Scientist: The target is a 2Fe-2S ferredoxin-type domain-containing protein from Bacillales.

Target sequence, whose residues take no prefix: MGKFNIHVQPDNRTIESKEGNSILDIASQNGVKIKVGCKGGGCGICKIQVLEGEVERGITSRSVLSLEEIEQGYALSCKAEPKSDVVITYNRK

Starting antibody Fv, numbered sequentially along its heavy (H:) and light (L:) chains: VH: EVKLLESGPGLVAPSESLSITCTISGFSSEDRIISWIRQPPGKGLEWLGVIRSSGKTYFNSLFKSRLSITRDNSKSQVFLEMDSLQTDDTAMYYCAKMQGKLYIAYWGQGTSVTVSS VL: EIVMTQSPKFMSTSIGDRVNITCKATQNVGDLLTWYQQKPGQSPQALIFLANYRKTGVPARFTGSGSGTDFTLTINNVKSEDLADYFCLQGYDDTLTFGSGTKLEIK

Here is the predicted structure of the unmutated complex.
């Protein structure tokens, strides 16, 4: 409980989550570079799209992550923690 | 893990109303898009409507005048109401959680509704 | 108003065969097309979403192709457990539309 697989589609990598760590933290610790413009979630550049599974998105500004973006599967990798095994992507066209 | 369970009346008389409750667990607090689908015996799937995370609803135009979808977040429940049932409304009724707006990811086991006098 | 025309309605095939099931949309839906499998007595399950993304756990013999208005689900090397109904679903609109379904029988 609390350990989930994170499959990162562009990198074709699977990494294991740690409780209390964001998806960005885990990716960085495992050498998977998610494109980010800032840290801490204030700018929105660390957006990922969750293709499978569930995440907890954390506290963030609606100007950074809107309800419409959440409905399209977006989360901020710097804030999001998985609640199940997940498949994520970034830079999807 | 996301789980959905439908609870409905089973048998409904013609011209009466249907109310089905969908109880959901394991979902994200922010991503709560729930669709309702039905399947008449031996037939295909009919999408009925959706309630988005915002609470906004959209309905299949064929059923729109008879449908209502509402939500009680404190109980993790979504409700389907359908008016003026006829025998051809007999079907298995499913609630299902969407993966965002991308696809229907998690299905309930369904609840059977028969419309008969 | 997006109508999904699915064909064939029925198909009988042999183990090891290759099967193609098509869906055509009345307007461009981009890649927002999902294929579902429904085995007898079960709820439907997603196989492929975004036209060609195979969901985790789905055998590689299932592939999706197409974009815009024309989409195909291909089942290579059909197995007995593939006996099911198959449905496409467009997700482009605020309202969703299933195709009419394909019943696949195994000889």
């Amino acid at each position: 409980m609390g350990k989930f697989n994170i499959h990162v589609q562009p990198d074709n990598r699977t990494i294991e989550s740690k409780e209390g760590n964001s998806i960005l933290d885990i990716a960085s610790q495992n050498g998977v570079k998610i494109k980010v413009g800032c840290k801490g979630g204030g700018c929105g550049i660390c957006k990922i799209q969750v293709l499978e599974g569930e995440v907890e998105r954390g506290i963030t500004s609606r100007s950074v992550l809107s309800l419409e973006e959440i409905e399209q599967g977006y989360a901020l990798s710097c804030k999001a923690e998985p609640k199940s095994d997940v498949v994520i992507t970034y830079n999807r066209k | 893990e996301v789980k959905l369970l439908e609870s409905g009346p089973g048998l409904v008389a013609p011209s009466e109303s249907l109310s089905i409750t969908c109880t959901i667990s394991g979902f994200s607090s922010e991503d709560r898009i729930i669709s309702w689908i039905r399947q008449p015996p031996g037939k295909g799937l009919e999408w009925l409507g959706v309630i988005r995370s915002s609470g906004k609803t959209y309905f299949n135009s064929l059923f729109k005048s008879r449908l209502s979808i509402t939500r009680d977040n404190s109980k993790s429940q979504v409700f389907l109401e359908m008016d003026s049932l006829q025998t051809d409304d007999t079907a298995m009724y499913y609630c299902a959680k969407m993966q965002g707006k991308l696809y229907i990811a998690y299905w309930g086991q369904g609840t059977s509704v028969t419309v008969s006098s | 108003e997006i109508v999904m025309t699915q064909s064939p309605k029925f198909m009988s095939t042999s183990i090891g065969d290759r099967v193609n099931i098509t869906c055509k949309a009345t307007q461009n839906v981009g890649d927002l097309l999902t294929w579902y499998q429904q085995k007898p007595g079960q709820s439907p399950q997603a196989l492929i979403f975004l036209a060609n993304y195979r969901k985790t756990g789905v055998p590689a013999r299932f592939t999706g192709s197409g974009s815009g208005t024309d989409f195909t689900l291909t089942i290579n090397n059909v197995k007995s457990e593939d006996l099911a109904d198959y449905f496409c679903l467009q997700g482009y609109d605020d309202t969703l539309t299933f195709g009419s379904g394909t019943k696949l029988e195994i000889k």

All structures and binding effects here come from computation, not measurement.

The first trial is H:Lys56Arg + H:Gly100Ser + L:Asp31Asn. What happens?

Colleague: Computed binding goes up, and all three are kept. In CDR-H3, H:Ser100 rests against Gln72, where glycine only grazed nearby residues. H:Arg56 makes no steady contact, and L:Asn31 gives up a salt bridge to Arg92. The added packing may help, but no mutation is isolated.

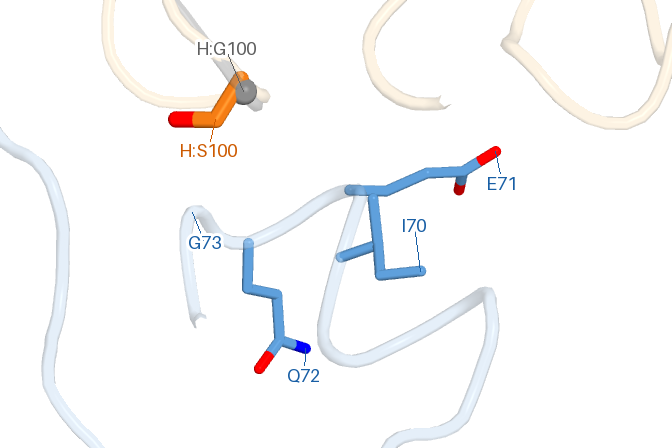
H:Gly100Ser beside Glu71 and Gln72, with the old side chain gray, the new one orange and target residues blue. Throughout, dashed lines are the polar contacts of just the one model drawn; the text goes by what most predictions agree on, which may be fewer bonds.

Scientist: What about H:Arg52His + H:Tyr103His + L:Tyr53Leu?

Colleague: Predicted binding is much weaker than for the best design so far. H:His52 trades a salt bridge to Glu71 for a hydrogen bond. H:His103 gains a hydrogen bond to Glu52, but L:Leu53 and L:Thr56 lose theirs, which plausibly loosens CDR-L2's hold.

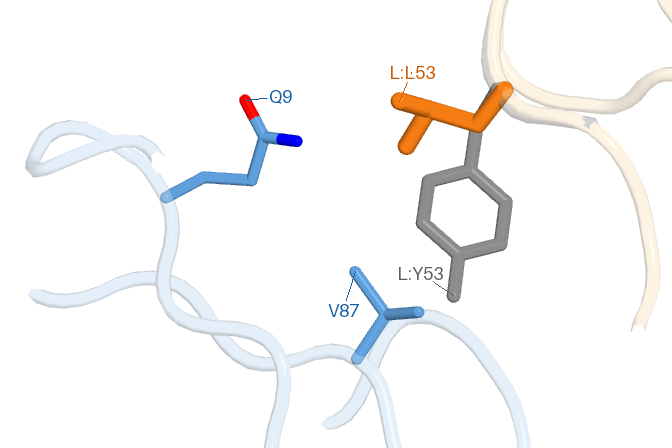
L:Tyr53Leu near Gln9 and Val87, with the old binder overlaid on the new pose.

Scientist: And H:Arg52Tyr + H:Ser53Pro + H:Ser54Asp + L:Tyr53Asn?

Colleague: The predicted effect is positive, so all four carry forward. L:Asn53 hydrogen-bonds to Gln9, replacing tyrosine's packing there and its bond to Glu52. In CDR-H2, H:Tyr52 lies against Glu71 and H:Arg56 takes over the salt bridge. Both serines' backbone bonds to Glu71 disappear and H:Asp54 brings a like charge close, so contacts only partly explain the gain.

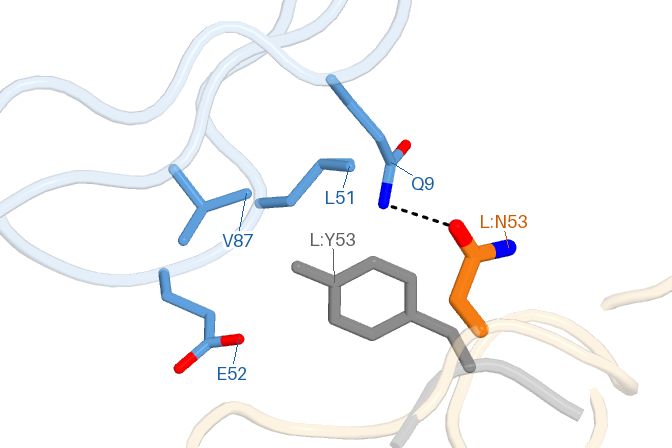
L:Tyr53Asn with Gln9, Leu51 and Glu52.

Scientist: What does L:Val29Ile do?

Colleague: It is predicted to be neutral and is not kept. Neither side chain at this CDR-L1 position steadily touches the target.

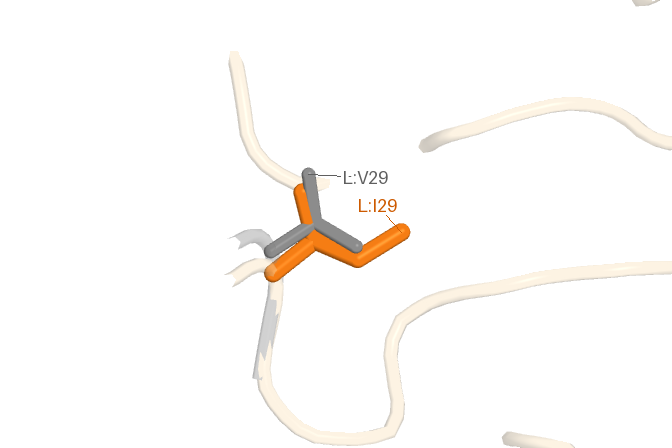
L:Val29Ile, with no target residue close enough to draw.

Scientist: How about L:Val29Ile + L:Asn53Tyr + L:Lys55Phe + L:Gly91Thr?

Colleague: Computed binding drops sharply. L:Phe55 lies against Glu52 but cannot replace lysine's salt bridge, a likely cost. L:Tyr53 exchanges the hydrogen bond to Gln9 for one to Glu52. The other two make no steady contact.

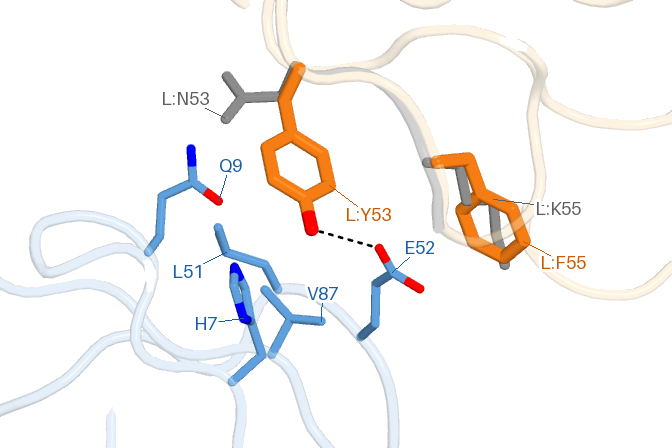
L:Asn53Tyr + L:Lys55Phe near Gln9 and Glu52.

Scientist: What of H:Asp54Ser + H:Arg56Lys + H:Ser100Gly + L:Asn53Tyr?

Colleague: These reversions are expected to give a much weaker binder. The like charge near Glu71 goes, but so do H:Arg56's salt bridge, H:Ser100's packing on Gln72 and L:Asn53's bond to Gln9. Tyrosine's restored contacts apparently cannot compensate.

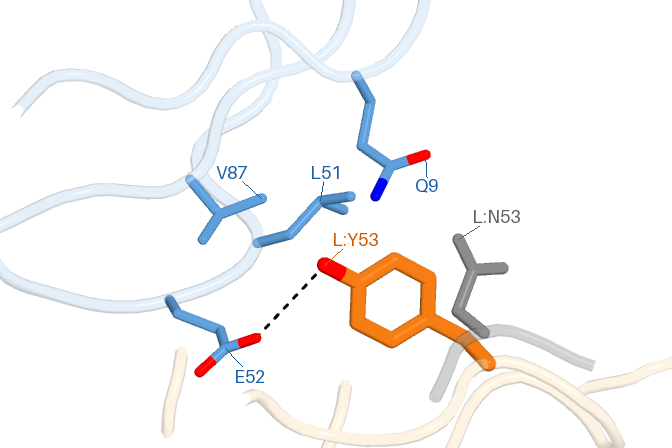
L:Asn53Tyr with Gln9, Leu51 and Glu52.

Scientist: And H:Asp31Ser + H:Arg56Lys + L:Phe49Gly + L:Leu50Ile?

Colleague: The predicted effect is strongly negative. No reliable pose emerges, so the new contacts are unknown. H:Asp31 had paired with Arg57, H:Arg56 with Glu71, and the framework residue L:Phe49 had covered Leu51 and Glu52. Losing these together may be too much.

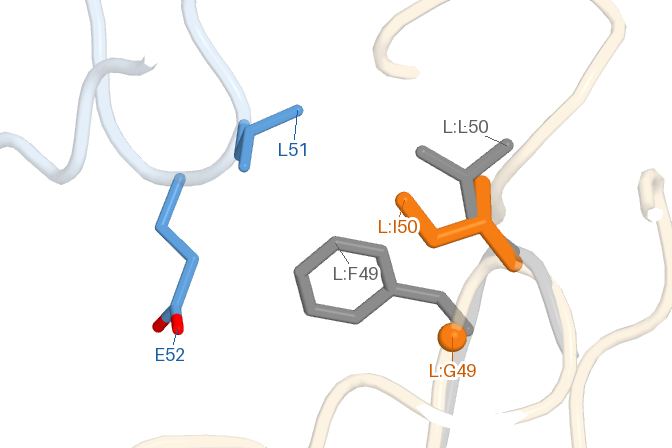
L:Leu50Ile + L:Phe49Gly near Leu51 and Glu52, with the variant overlaid on the earlier pose.

Scientist: What about L:Phe49Leu alone?

Colleague: Predicted binding is essentially unchanged, and phenylalanine stays. Leucine only brushes Leu51 and Glu52, but L:Leu50 now packs against Leu51 and H:Leu102 against Gln49, perhaps making up the difference.

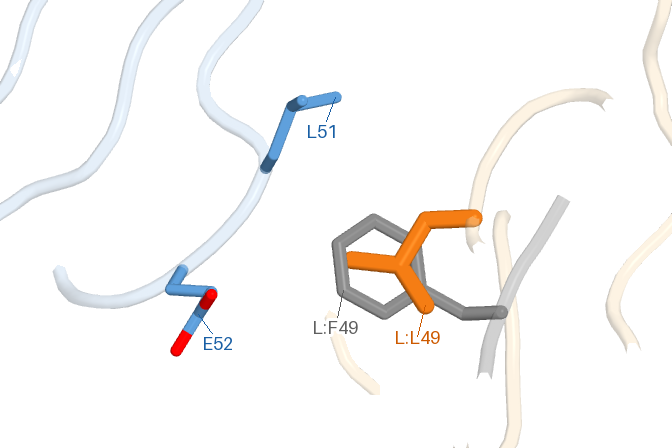
L:Phe49Leu beside Leu51 and Glu52.

Scientist: How does H:Phe27Trp + H:Ser28Leu + H:Asp31Asn + H:Arg56Leu fare?

Colleague: Computed binding goes down. In CDR-H1, the larger H:Trp27 extends its packing from Glu54 to Gly53 and Ser84, while H:Leu28 finds no partner. The uncharged H:Asn31 and H:Leu56 lose the salt bridges to Arg57 and Glu71, which probably outweighs that.

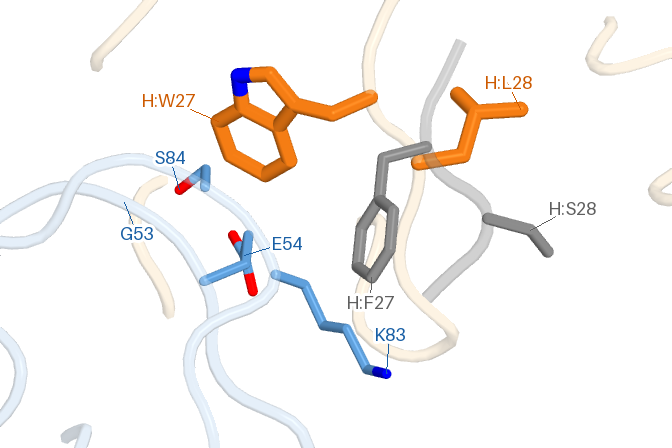
H:Phe27Trp + H:Ser28Leu near Gly53, Glu54, Lys83 and Ser84.

Scientist: And H:Phe27Trp + H:Leu102Thr + L:Phe49Lys?

Colleague: The set is predicted to be strongly deleterious. The pose shifts, with H:Trp27 off Glu54 and H:Thr102 off Gln72. L:Lys49 forms a salt bridge with Glu52 while L:Lys55 loses its own, so the added charge seems merely to displace an existing partner.

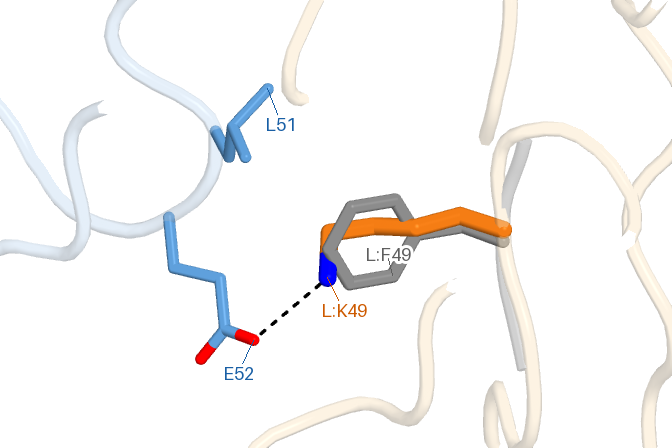
L:Phe49Lys beside Leu51 and Glu52.

Scientist: What happens with H:Asp31Glu + H:Arg56Phe + H:Ser100Thr?

Colleague: Predicted binding is weaker. H:Glu31 switches from Arg57 to Lys83 and approaches the like-charged Glu56. H:Thr100 leaves Gln72 to hydrogen-bond with Glu71's backbone. H:Lys101 gains a salt bridge to Glu71, but H:Phe56 and H:Tyr52 lose hold of it, possibly a poor exchange.

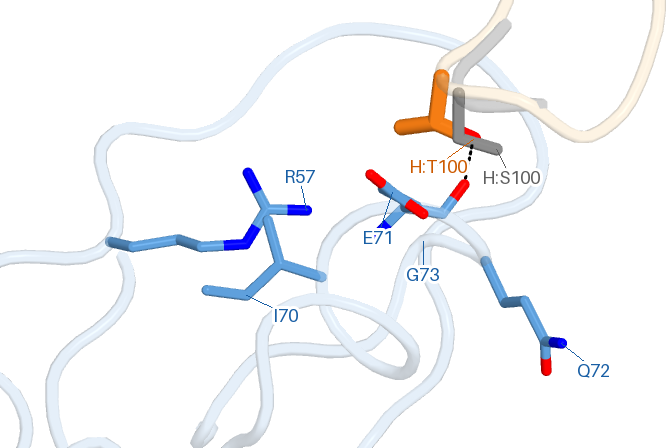
H:Ser100Thr with Glu71, Gln72 and Gly73.

Scientist: What about L:Gly91Thr alone?

Colleague: It is predicted to be beneficial and joins the best design so far. Neither residue steadily touches the target, so contacts don't explain it; threonine may stiffen CDR-L3. The earlier loss in a set containing it therefore probably came from the accompanying CDR-L2 mutations.

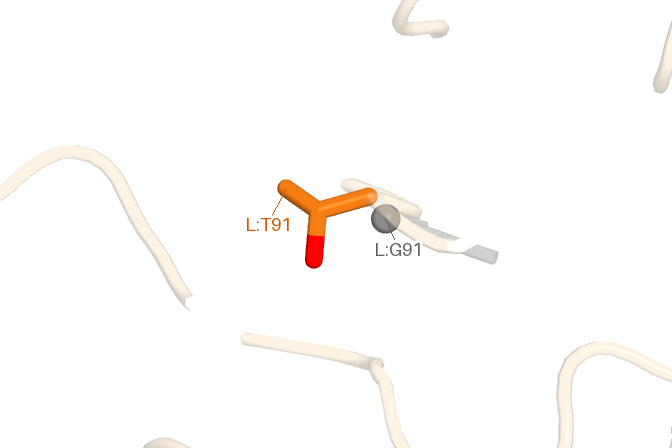
L:Gly91Thr, with no target residue close enough to draw.

Scientist: And H:Arg56Pro + H:Ser100Gly + L:Arg54Ser + L:Lys55Arg?

Colleague: Computed binding falls steeply. L:Arg55 preserves the salt bridge to Glu52, and the serines at H:100 and L:54 are marginal contacts. The likelier costs are H:Pro56 losing the bridge to Glu71, and H:Phe27 and L:Phe49 losing their packing on Lys83 and Glu52, respectively.

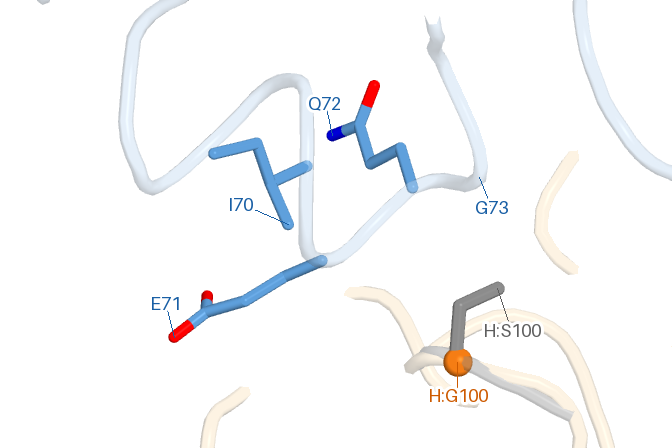
H:Ser100Gly near Ile70, Glu71, Gln72 and Gly73.

Scientist: How about H:Arg56Gln + H:Lys101Arg + H:Tyr106His?

Colleague: This is expected to be a weaker binder. H:Arg101 keeps its backbone bond to Glu71 and adds a salt bridge, but H:Gln56 loses one. H:His106 makes no steady contact, and H:Tyr52 and H:Asp31 release Glu71 and Arg57. A bridge from CDR-H3 again seems insufficient.

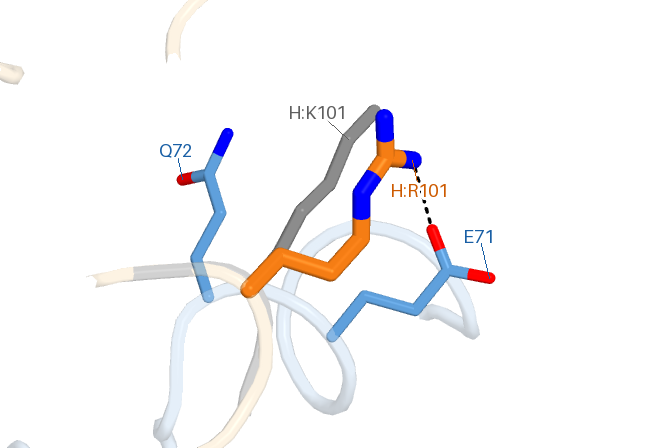
H:Lys101Arg beside Glu71 and Gln72.

Scientist: What of H:Phe27Tyr + H:Tyr103Arg + L:Leu32Trp + L:Thr56Ser?

Colleague: The predicted effect is about neutral, and none is kept. H:Tyr27's hydroxyl offers a new hydrogen bond to Glu56, and L:Trp32 reaches Gln72. H:Arg103 retains the bond to Leu51's backbone, and L:Ser56 both bonds to Glu52. However, L:Lys55 loses its salt bridge, perhaps cancelling the gains.

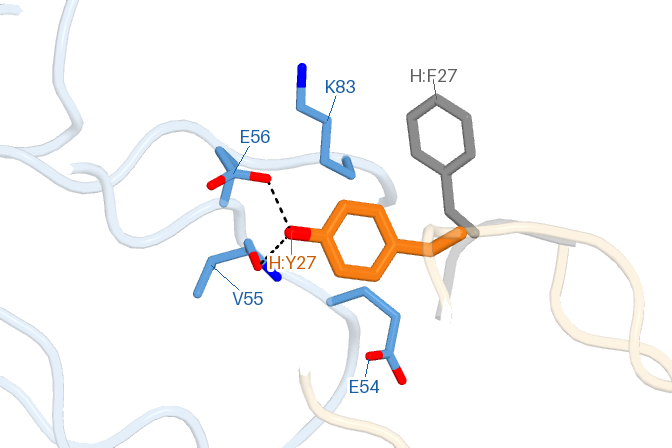
H:Phe27Tyr with Glu54, Glu56 and Lys83.

Scientist: And H:Ser29Gly + H:Tyr52Arg + H:Ser100Thr + L:Leu50Pro?

Colleague: Predicted binding is far weaker. H:Gly29 loses serine's hydrogen bond to Lys83, and H:Arg52 fails to engage Glu71 despite its charge. H:Thr100 meets Gly73 and L:Pro50 meets Leu51, but H:Phe27 and L:Phe49 lose their packing, suggesting a looser fit overall.

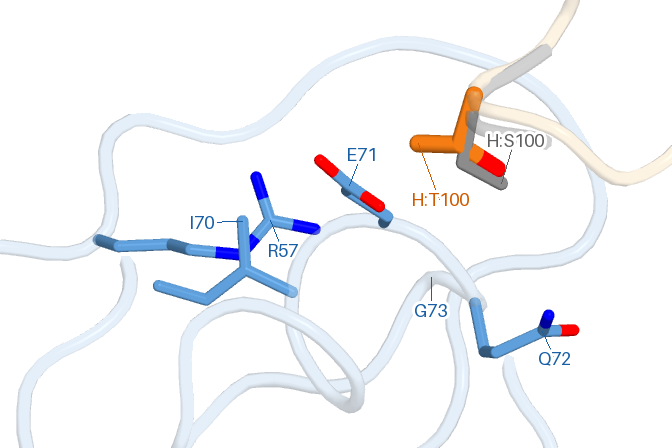
H:Ser100Thr near Glu71, Gln72 and Gly73.

Scientist: What does L:Lys55Ser do?

Colleague: Computed binding goes down. Short, uncharged serine hardly reaches Glu52, where lysine formed a salt bridge. As a lone mutation, it is good evidence that this charge pair contributes.

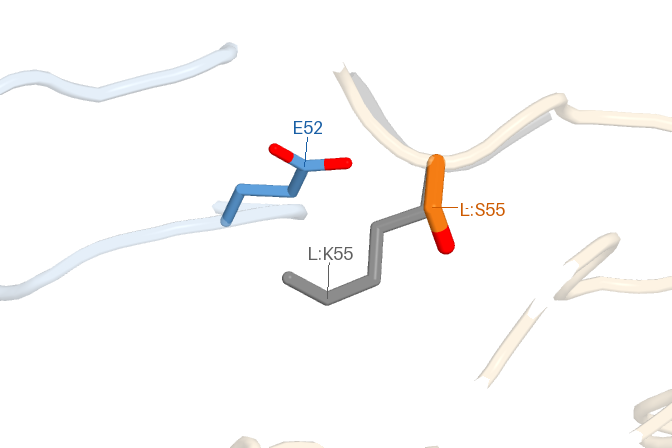
L:Lys55Ser beside Glu52.

Scientist: And H:Tyr52Ala + H:Ser100Asp + H:Tyr106Gly?

Colleague: The predicted effect is strongly negative. H:Ala52 loses the ring's packing on Glu71, H:Gly106 loses a light touch on Gly53 and Glu54, and H:Asp31 parts from Arg57. H:Asp100 sits against Gly73, adding negative charge to an already acidic region, which may also hurt.

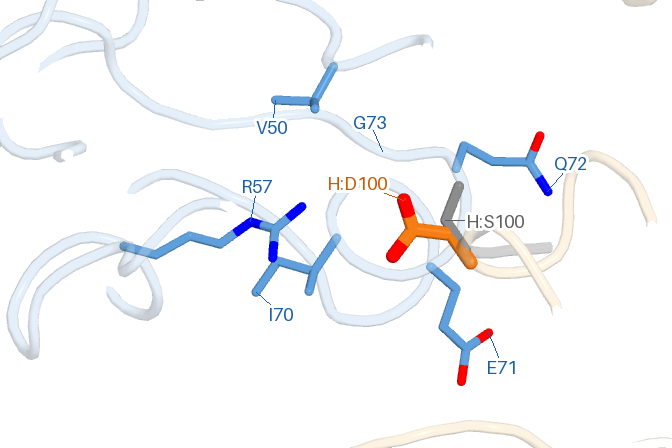
H:Ser100Asp near Glu71, Gln72 and Gly73.

Scientist: Which design is best overall?

Colleague: The one carrying H:Arg52Tyr + H:Ser53Pro + H:Ser54Asp + H:Lys56Arg + H:Gly100Ser + L:Asp31Asn + L:Tyr53Asn + L:Gly91Thr. Its predicted binding is much stronger than the starting design's, with a confidently modelled interface.

Its sequence is: VH: EVKLLESGPGLVAPSESLSITCTISGFSSEDRIISWIRQPPGKGLEWLGVIYPDGRTYFNSLFKSRLSITRDNSKSQVFLEMDSLQTDDTAMYYCAKMQSKLYIAYWGQGTSVTVSS VL: EIVMTQSPKFMSTSIGDRVNITCKATQNVGNLLTWYQQKPGQSPQALIFLANNRKTGVPARFTGSGSGTDFTLTINNVKSEDLADYFCLQTYDDTLTFGSGTKLEIK

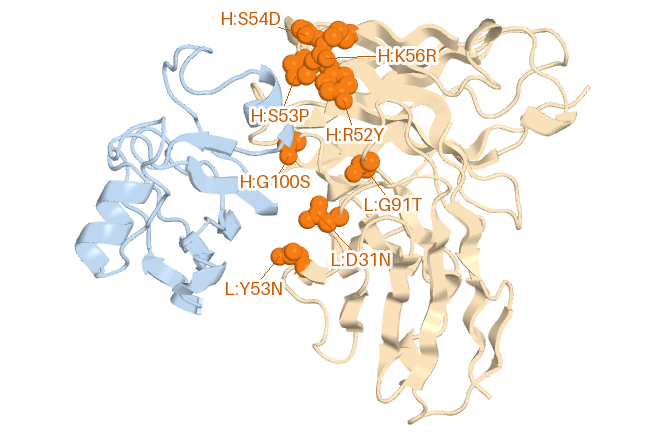
The whole final complex, with the target pale blue, the binder pale orange and side chains that differ from the start as orange spheres.

Scientist: What does this target want from a binder?

Colleague: The predictions favor positive charges placed against its glutamates: L:Lys55 at Glu52, H:Arg56 at Glu71 and H:Lys97 at Glu54. The first is supported by a lone mutation; the second was only changed in combinations, and the third never.

Around Glu71 they favor an aromatic H:Tyr52, a small polar H:Ser100 and H:Lys101's backbone bond. Around Leu51 and Glu52 they favor a sizeable hydrophobic residue at L:49, with hydrogen bonds from H:Gln99, H:Tyr103 and a small hydroxyl residue at L:56. At the edges, L:Asn53 suits Gln9, H:Asp31 suits Arg57, and H:Phe27 and H:Ser29 hold Lys83. Threonine is preferred to glycine at L:91, even without contact.

They argue against removing the charge at L:55 and, less directly, against replacing H:Arg56, stripping large side chains down to glycine or alanine, or adding charges that only take over an existing salt bridge.